User: How can a nanobody grip a site that combines an exposed, arginine-rich strand with a helix carrying both charged and small nonpolar side chains? The target is a Streptomyces RelE/ParE family toxin from a type II toxin-antitoxin system.

Target: MRRCRVVYDPVAEKAHDAMPPRIRRRFDEVLAGTLATDPYGHGSSPVGGERDRRDATVDDVIIRYYVSGSVSTVTVVRVIRAEL

Starting nanobody: QVQLQESGGGLVQAGGSLRLSCAASGTTLSRNVVGWYRQAPGKEREFVATITSEGIIKYADSVKGRFTISRDNAKNTVYLQMNSLKPEDTAVYYCAVILLRRRRTLDVELYWGQGTQVTVSS

In silico complex, binder last:
């Protein structure tokens, strides 16, 4: 069994909580199946020359996050949804 | 207790096909994210495919168009149909179920099967 944690900072948490429940559940599952277990893959890109500061698209939602490899944690600091 | 059993591996010539199966007990695959990963000798375990509870599917670029993940909810079983196999597909293939637990954070727990060997000869 391998464990990974996804943590949201306050701004990102508010945006995440504002998602309609079905959309949030779908987003959570796609994130878990992709970036939570392979945070540098799946089209993720480094930001500002920092390997552990990443941008990625998950289920058509853009996120910015940090990778903390020593504690197997992804910390989401931005959540940007298309408004269409 | 989550248990996963892979089957269907074997030796096949390049260009051939195999279908891997993964039967689960102790969890309901249709309600979770389920996937396939593989590990070649001397390499790290790599993502192959996942399917979410709502049926959203993702593939690694190296297998897209050749491999198909599916599941049979009545049998609590997930499959990987592998077509047009190449020697570089040689690996131990692992079924995985990914459980999400929400507390204050989203905890992601990945459970592996025992793996099944796939060998693709030239």
């Amino acid at each position: 069994m391998r464990r990974c944690r996804v943590v949201y900072d306050p701004v990102a948490e508010k945006a995440h909580d504002a998602m309609p429940p079905r959309i949030r559940r779908r987003f959570d599952e796609v994130l878990a199946g992709t970036l939570a277990t392979d945070p540098y893959g799946h089209g993720s890109s480094p930001v500002g020359g920092e390997r552990d500061r990443r941008d990625a698209t998950v289920d058509d939602v853009i996120i910015r996050y940090y990778v903390s490899g020593s504690v197997s944690t992804v910390t989401v600091v931005r959540v940007i949804r298309a408004e269409l | 207790q989550v248990q996963l059993q892979e089957s269907g591996g074997g030796l096949v010539q390049a260009g051939g096909s195999l279908r891997l199966s993964c039967a689960a007990s102790g969890t309901t695959l249709s309600r979770n994210v389920v996937g396939w990963y593989r590990q070649a000798p001397g390499k790290e375990r790599e993502f192959v495919a996942t399917i979410t509870s709502e049926g959203i599917i993702k593939y690694a670029d190296s297998v897209k168009g050749r491999f198909t993940i599916s599941r049979d909810n009545a049998k609590n079983t997930v499959y990987l149909q592998m077509n047009s196999l190449k020697p570089e597909d040689t690996a131990v293939y692992y079924c995985a179920v990914i459980l999400l637990r929400r507390r204050r954070t989203l905890d992601v727990e990945l459970y592996w099967g025992q793996g099944t060997q796939v060998t693709v000869s030239s």

Advisor: All structures and effects described here are computed predictions, not measurements. Numbering is sequential along each chain.

The binder's CDR3 runs alongside the strand, with L106, V108 and L110 making backbone hydrogen bonds to target V6, C4 and R2. CDR1, CDR2 and parts of CDR3 and the framework cover the helical face around target E29 and A32.

User: What does R102→Y do in CDR3?

Advisor: It is predicted to improve binding and becomes the running best. Arginine forms a salt bridge with target D28 but sits near the target's positive R24. Tyrosine hydrogen-bonds to D28 and rests against it, probably keeping a useful partner while removing the repulsion.

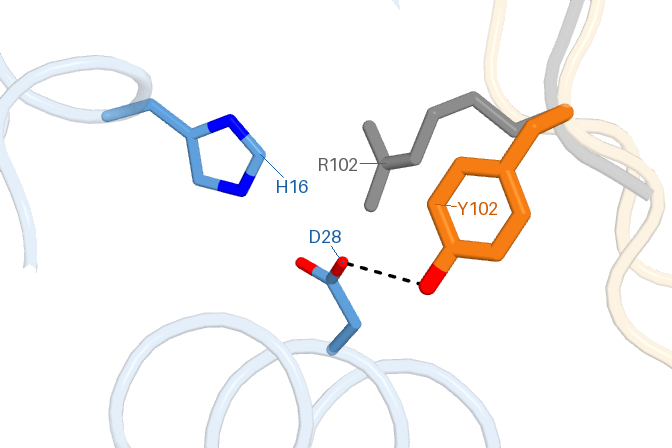
R102→Y is shown with the old side chain in gray, the new one in orange, and target H16 and D28 in blue. Here and below, any dashes link polar atoms that lie close in one sampled model; the text goes by what most predictions agree on, which may be fewer bonds.

User: What about T52→R with E54→D in CDR2?

Advisor: This variant ranks far worse. T52 lies against target E29 and V30, whereas arginine pairs with E29 but approaches positive R26. Binder E54 only grazes the helix in the running best, and aspartate sits near negative E29. Binder S53 also loses its backbone hydrogen bond to E29. Charge conflict and crowding may both contribute.

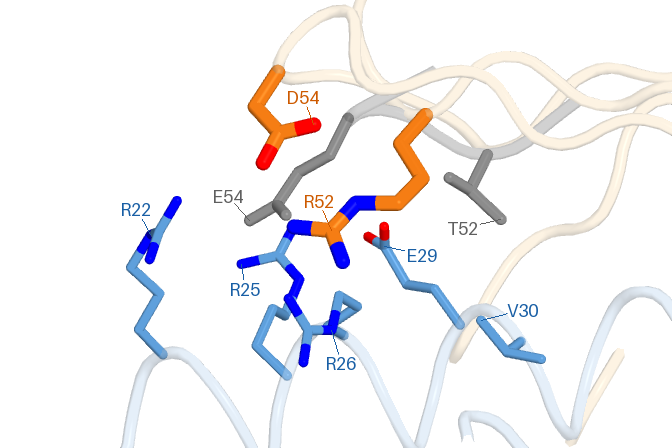
T52→R and E54→D are shown with target R22, R25, R26, E29 and V30.

User: And V33→D in CDR1 with Y102→S?

Advisor: The predicted effect is strongly negative. No reliable complex emerges, so the new contacts are unknown. Aspartate would put negative charge where valine touches target E29, and serine would remove the ring lying against target D28. Either could be responsible.

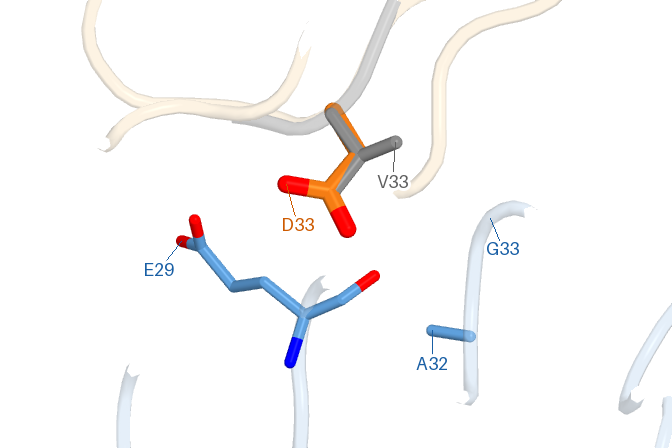
V33→D is laid onto the earlier design's pose, with target E29, A32 and G33.

User: How do I98→S and L110→I fare in CDR3?

Advisor: The pair ranks better, and both mutations join the running best. Serine keeps isoleucine's contact with target A32 and adds a hydrogen bond to its backbone. Binder position 110 retains its backbone bond to target R2 and its contact with T37, and now reaches A36. Binder Y37, F47 and K58 also gain helix contacts. The two mutations' contributions cannot be separated.

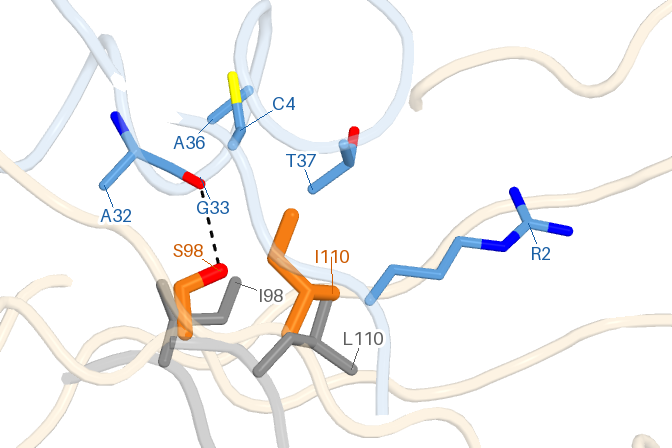
I98→S and L110→I appear with target R2, A32, A36 and T37.

User: What happens with V33→T?

Advisor: It is a much poorer predicted binder. Valine rests against target E29, while the similarly sized threonine hydrogen-bonds to that residue's backbone and touches target G33. Binder F47 and K58 lose contacts elsewhere. The hydroxyl may shift how the nanobody sits, but the local contacts do not explain so large a loss.

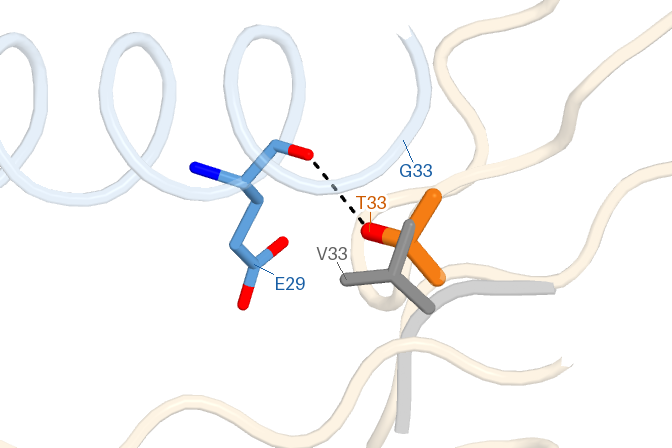
V33→T is shown with target E29 and G33.

User: What about S98→A with V108→F?

Advisor: This variant ranks far worse, and its placement on the target is uncertain. Alanine lacks the hydroxyl that bonds to target A32, and phenylalanine may be too bulky for valine's place against target A32 and A36. Neither explanation is tested alone.

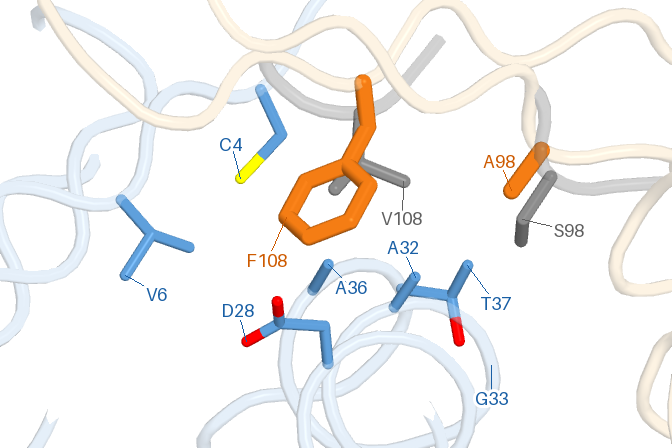
S98→A and V108→F are shown with target C4, V6, A32 and A36.

User: And V108→I?

Advisor: Predicted binding is essentially unchanged, so the running best keeps valine. Isoleucine preserves the backbone bond to target C4 and the contacts with A32 and A36. It also packs against C4, with no evident benefit.

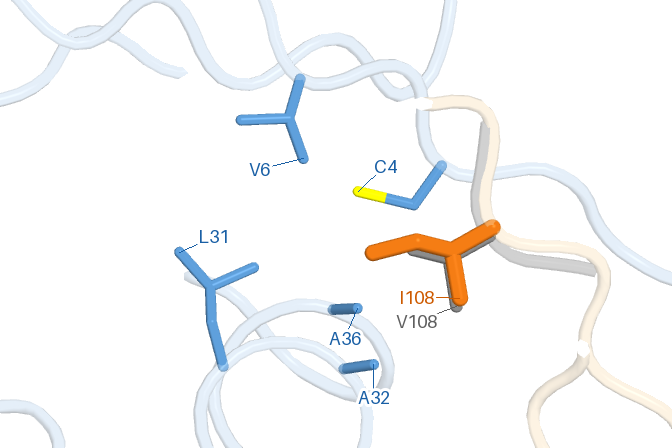
V108→I appears with target C4, V6, L31, A32 and A36.

User: What do L106→V and D107→Y do along the strand?

Advisor: They are predicted to impair binding greatly. The shorter valine still holds target V6 but loses leucine's contact with target D28. Tyrosine lies against target R3 and R5, giving up aspartate's salt bridge to R5. Lost reach, lost charge pairing or both could account for the result.

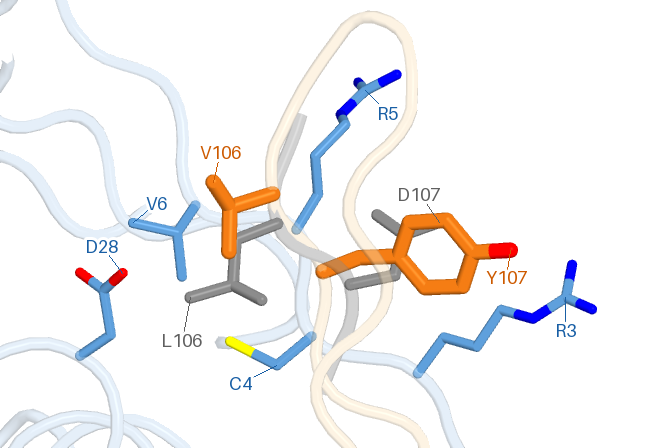
L106→V and D107→Y are shown with target R3, R5, V6 and D28.

User: What does E54→D do alone?

Advisor: It ranks about the same and is not kept. Glutamate only brushes target R25 and E29, and aspartate's proximity to E29 seems to cost little. This points to T52→R, alone or in combination, as the likely problem in the earlier pair.

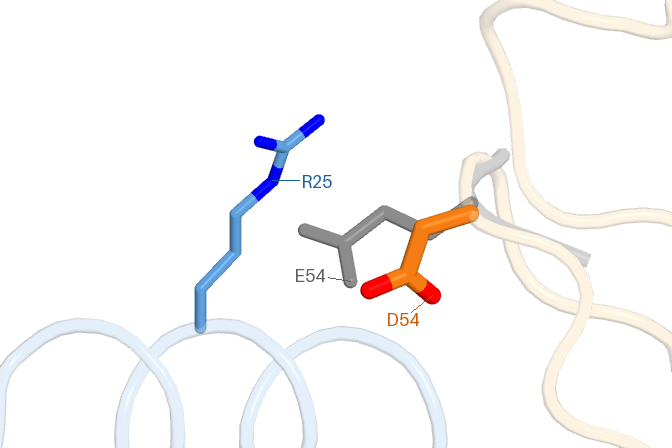
E54→D is shown with target R25.

User: How about T50→R in CDR2 with Y111→F in CDR3?

Advisor: This variant is predicted to bind more weakly. Threonine skims target G33 and T34, and arginine adds only a glancing contact with target V30. Either ring at binder position 111 rests on target M1. Binder Y37, F47 and T52 lose some helix packing, which may reflect arginine's bulk, though the missing tyrosine hydroxyl cannot be excluded.

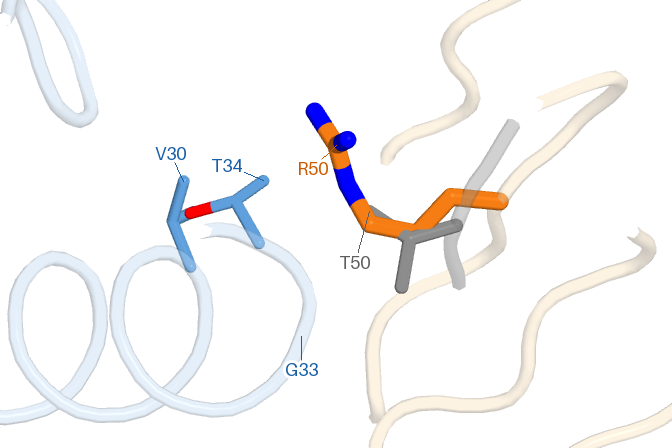
T50→R appears with target V30, G33 and T34.

User: And L100→Y with L106→R in CDR3?

Advisor: The predicted effect is large and negative. Tyrosine keeps leucine's contacts with target D28 and A32 but loses E29. Arginine keeps target V6 but leaves D28, touching Y8 and forming salt bridges with E13 and D17. These new charge pairs apparently cannot make up for replacing both leucines.

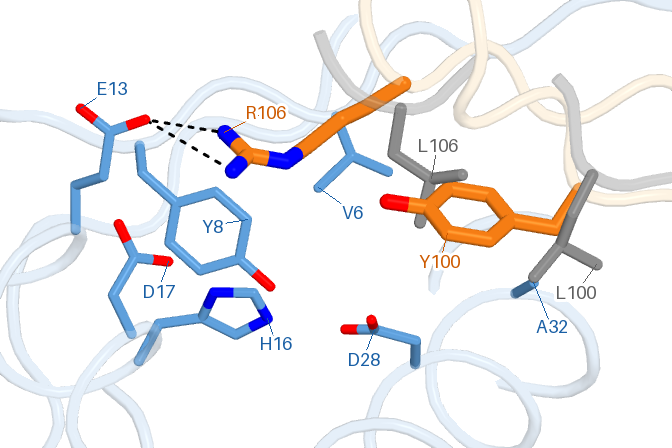
L100→Y and L106→R are shown with target V6, Y8, E13, D17, D28 and A32.

User: What does E109→K do in CDR3?

Advisor: The variant is predicted to bind much more weakly. Both side chains touch target M1, but glutamate's salt bridge with target R3 gives way to two neighboring positive charges. Repulsion is a likely cause.

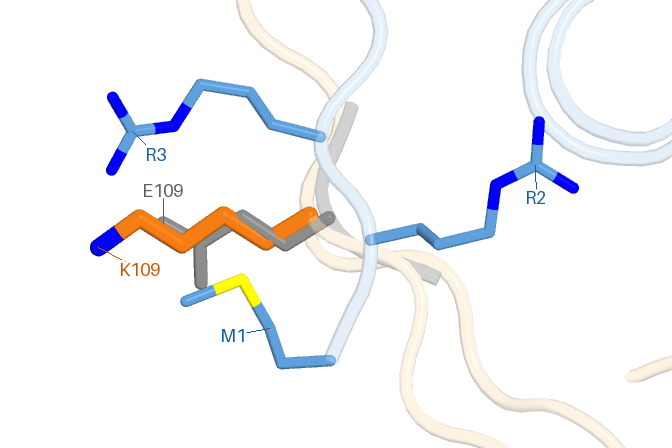
E109→K is shown with target M1, R2 and R3.

User: And E109→S?

Advisor: It ranks worse, though less severely than lysine. Serine still touches target M1 but has no salt bridge to R3. Together, these variants suggest that losing the attraction is costly and reversing the charge costs more.

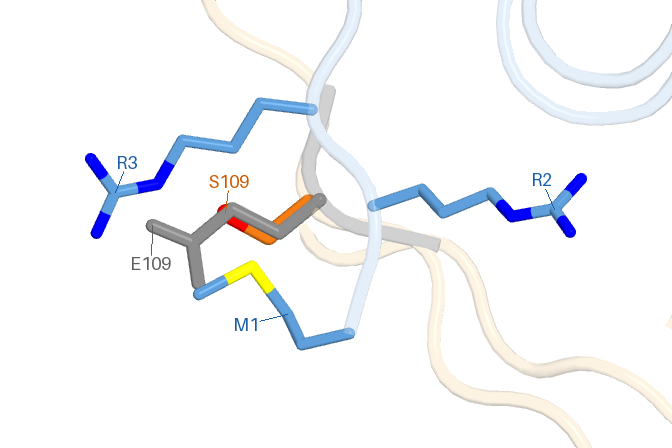
E109→S appears with target M1, R2 and R3.

User: What about I56→T in CDR2 with V108→I?

Advisor: This variant is predicted to bind more tightly and becomes the running best. Threonine touches target R26 as isoleucine does, and binder I108 keeps valine's contacts with target C4, A32 and A36. Binder T50 gains packing against target G33, and binder E54 gains a salt bridge to target R22. Since V108→I alone is neutral, the benefit probably comes from I56→T or from the combination.

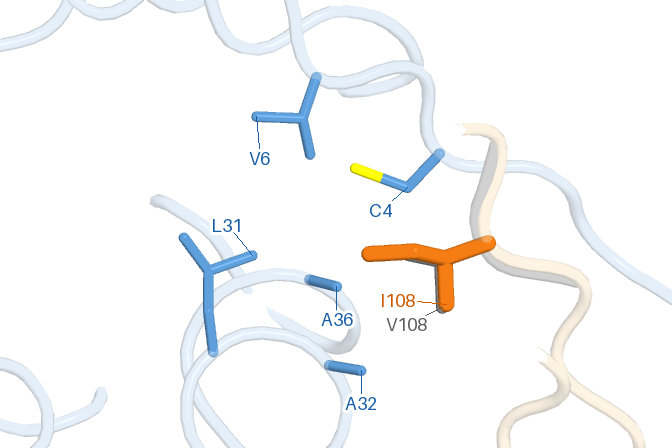
V108→I is shown with target C4, V6, L31, A32 and A36.

User: How do V33→A and S98→N fare?

Advisor: They give a poorer predicted binder. Alanine still touches target E29, and asparagine touches target A32 without serine's hydrogen bond. Binder T50, L100 and I110 each lose a helix contact, suggesting a looser fit from either or both mutations.

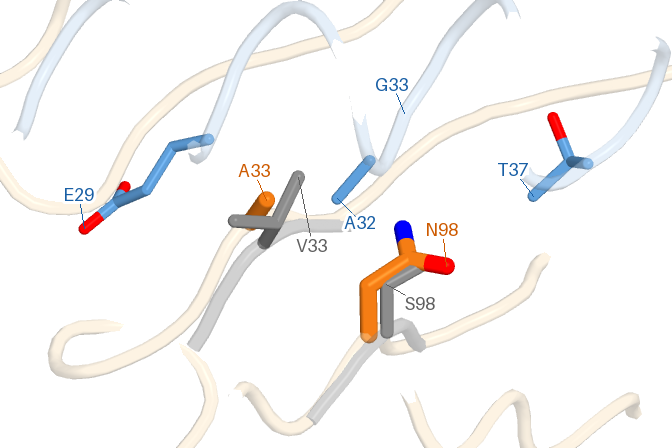
V33→A and S98→N appear with target E29, A32, G33 and T37.

User: And V33→D with E109→W?

Advisor: This variant ranks far worse, with no dependable bound structure. In the running best, V33 touches target E29, while E109 touches target M1 without the earlier salt bridge to R3. Aspartate may repel E29, and tryptophan puts uncharged bulk beside the basic strand, but both explanations are inferences.

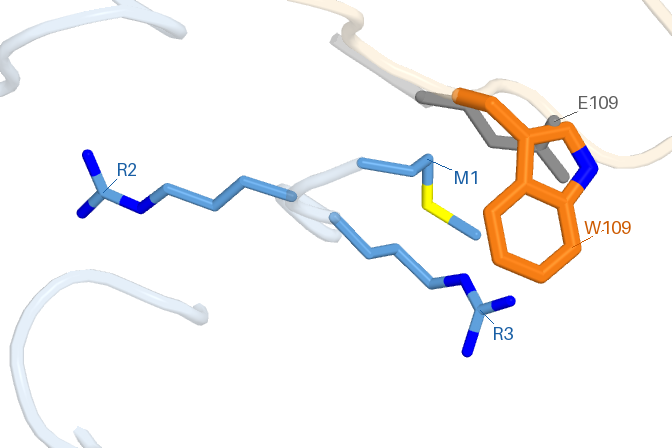
E109→W is laid onto the earlier design's pose, with target M1, R2 and R3.

User: Which design is best overall?

Advisor: It is the one carrying I56→T, I98→S, R102→Y, V108→I and L110→I. It ranks far better than the start, and its interface is confidently predicted.

Final nanobody: QVQLQESGGGLVQAGGSLRLSCAASGTTLSRNVVGWYRQAPGKEREFVATITSEGTIKYADSVKGRFTISRDNAKNTVYLQMNSLKPEDTAVYYCAVSLLRYRRTLDIEIYWGQGTQVTVSS

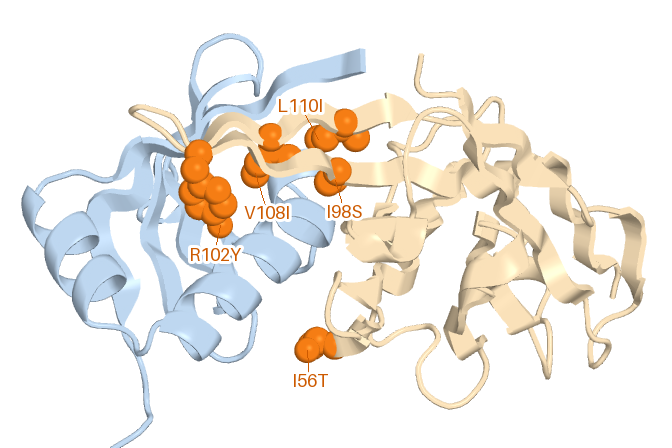
The final complex shows the target in pale blue and the binder in pale orange, with side chains that differ from the start as orange spheres.

User: What does this target want from a binder?

Advisor: The predictions favor a CDR3 that pairs its backbone with target R2, C4 and V6. Aliphatic side chains at binder positions 106, 108 and 110 reach the helix, alternating with acidic ones at 107 and 109 beside target R5 and R3.

Along the helix, they favor binder V33 and L100 for nonpolar packing, threonines at 50, 52 and 56, and hydrogen bonds from S53, S98 and Y102 to target E29, A32 and D28, respectively. Several of these preferences rest on paired mutations, and that for S53 on contacts alone.

They argue against positive charge near the target's arginines, polar replacements for binder V33 and probably large side chains at binder positions 50, 52 and 108. An added hydrogen bond or salt bridge does not by itself ensure better predicted binding.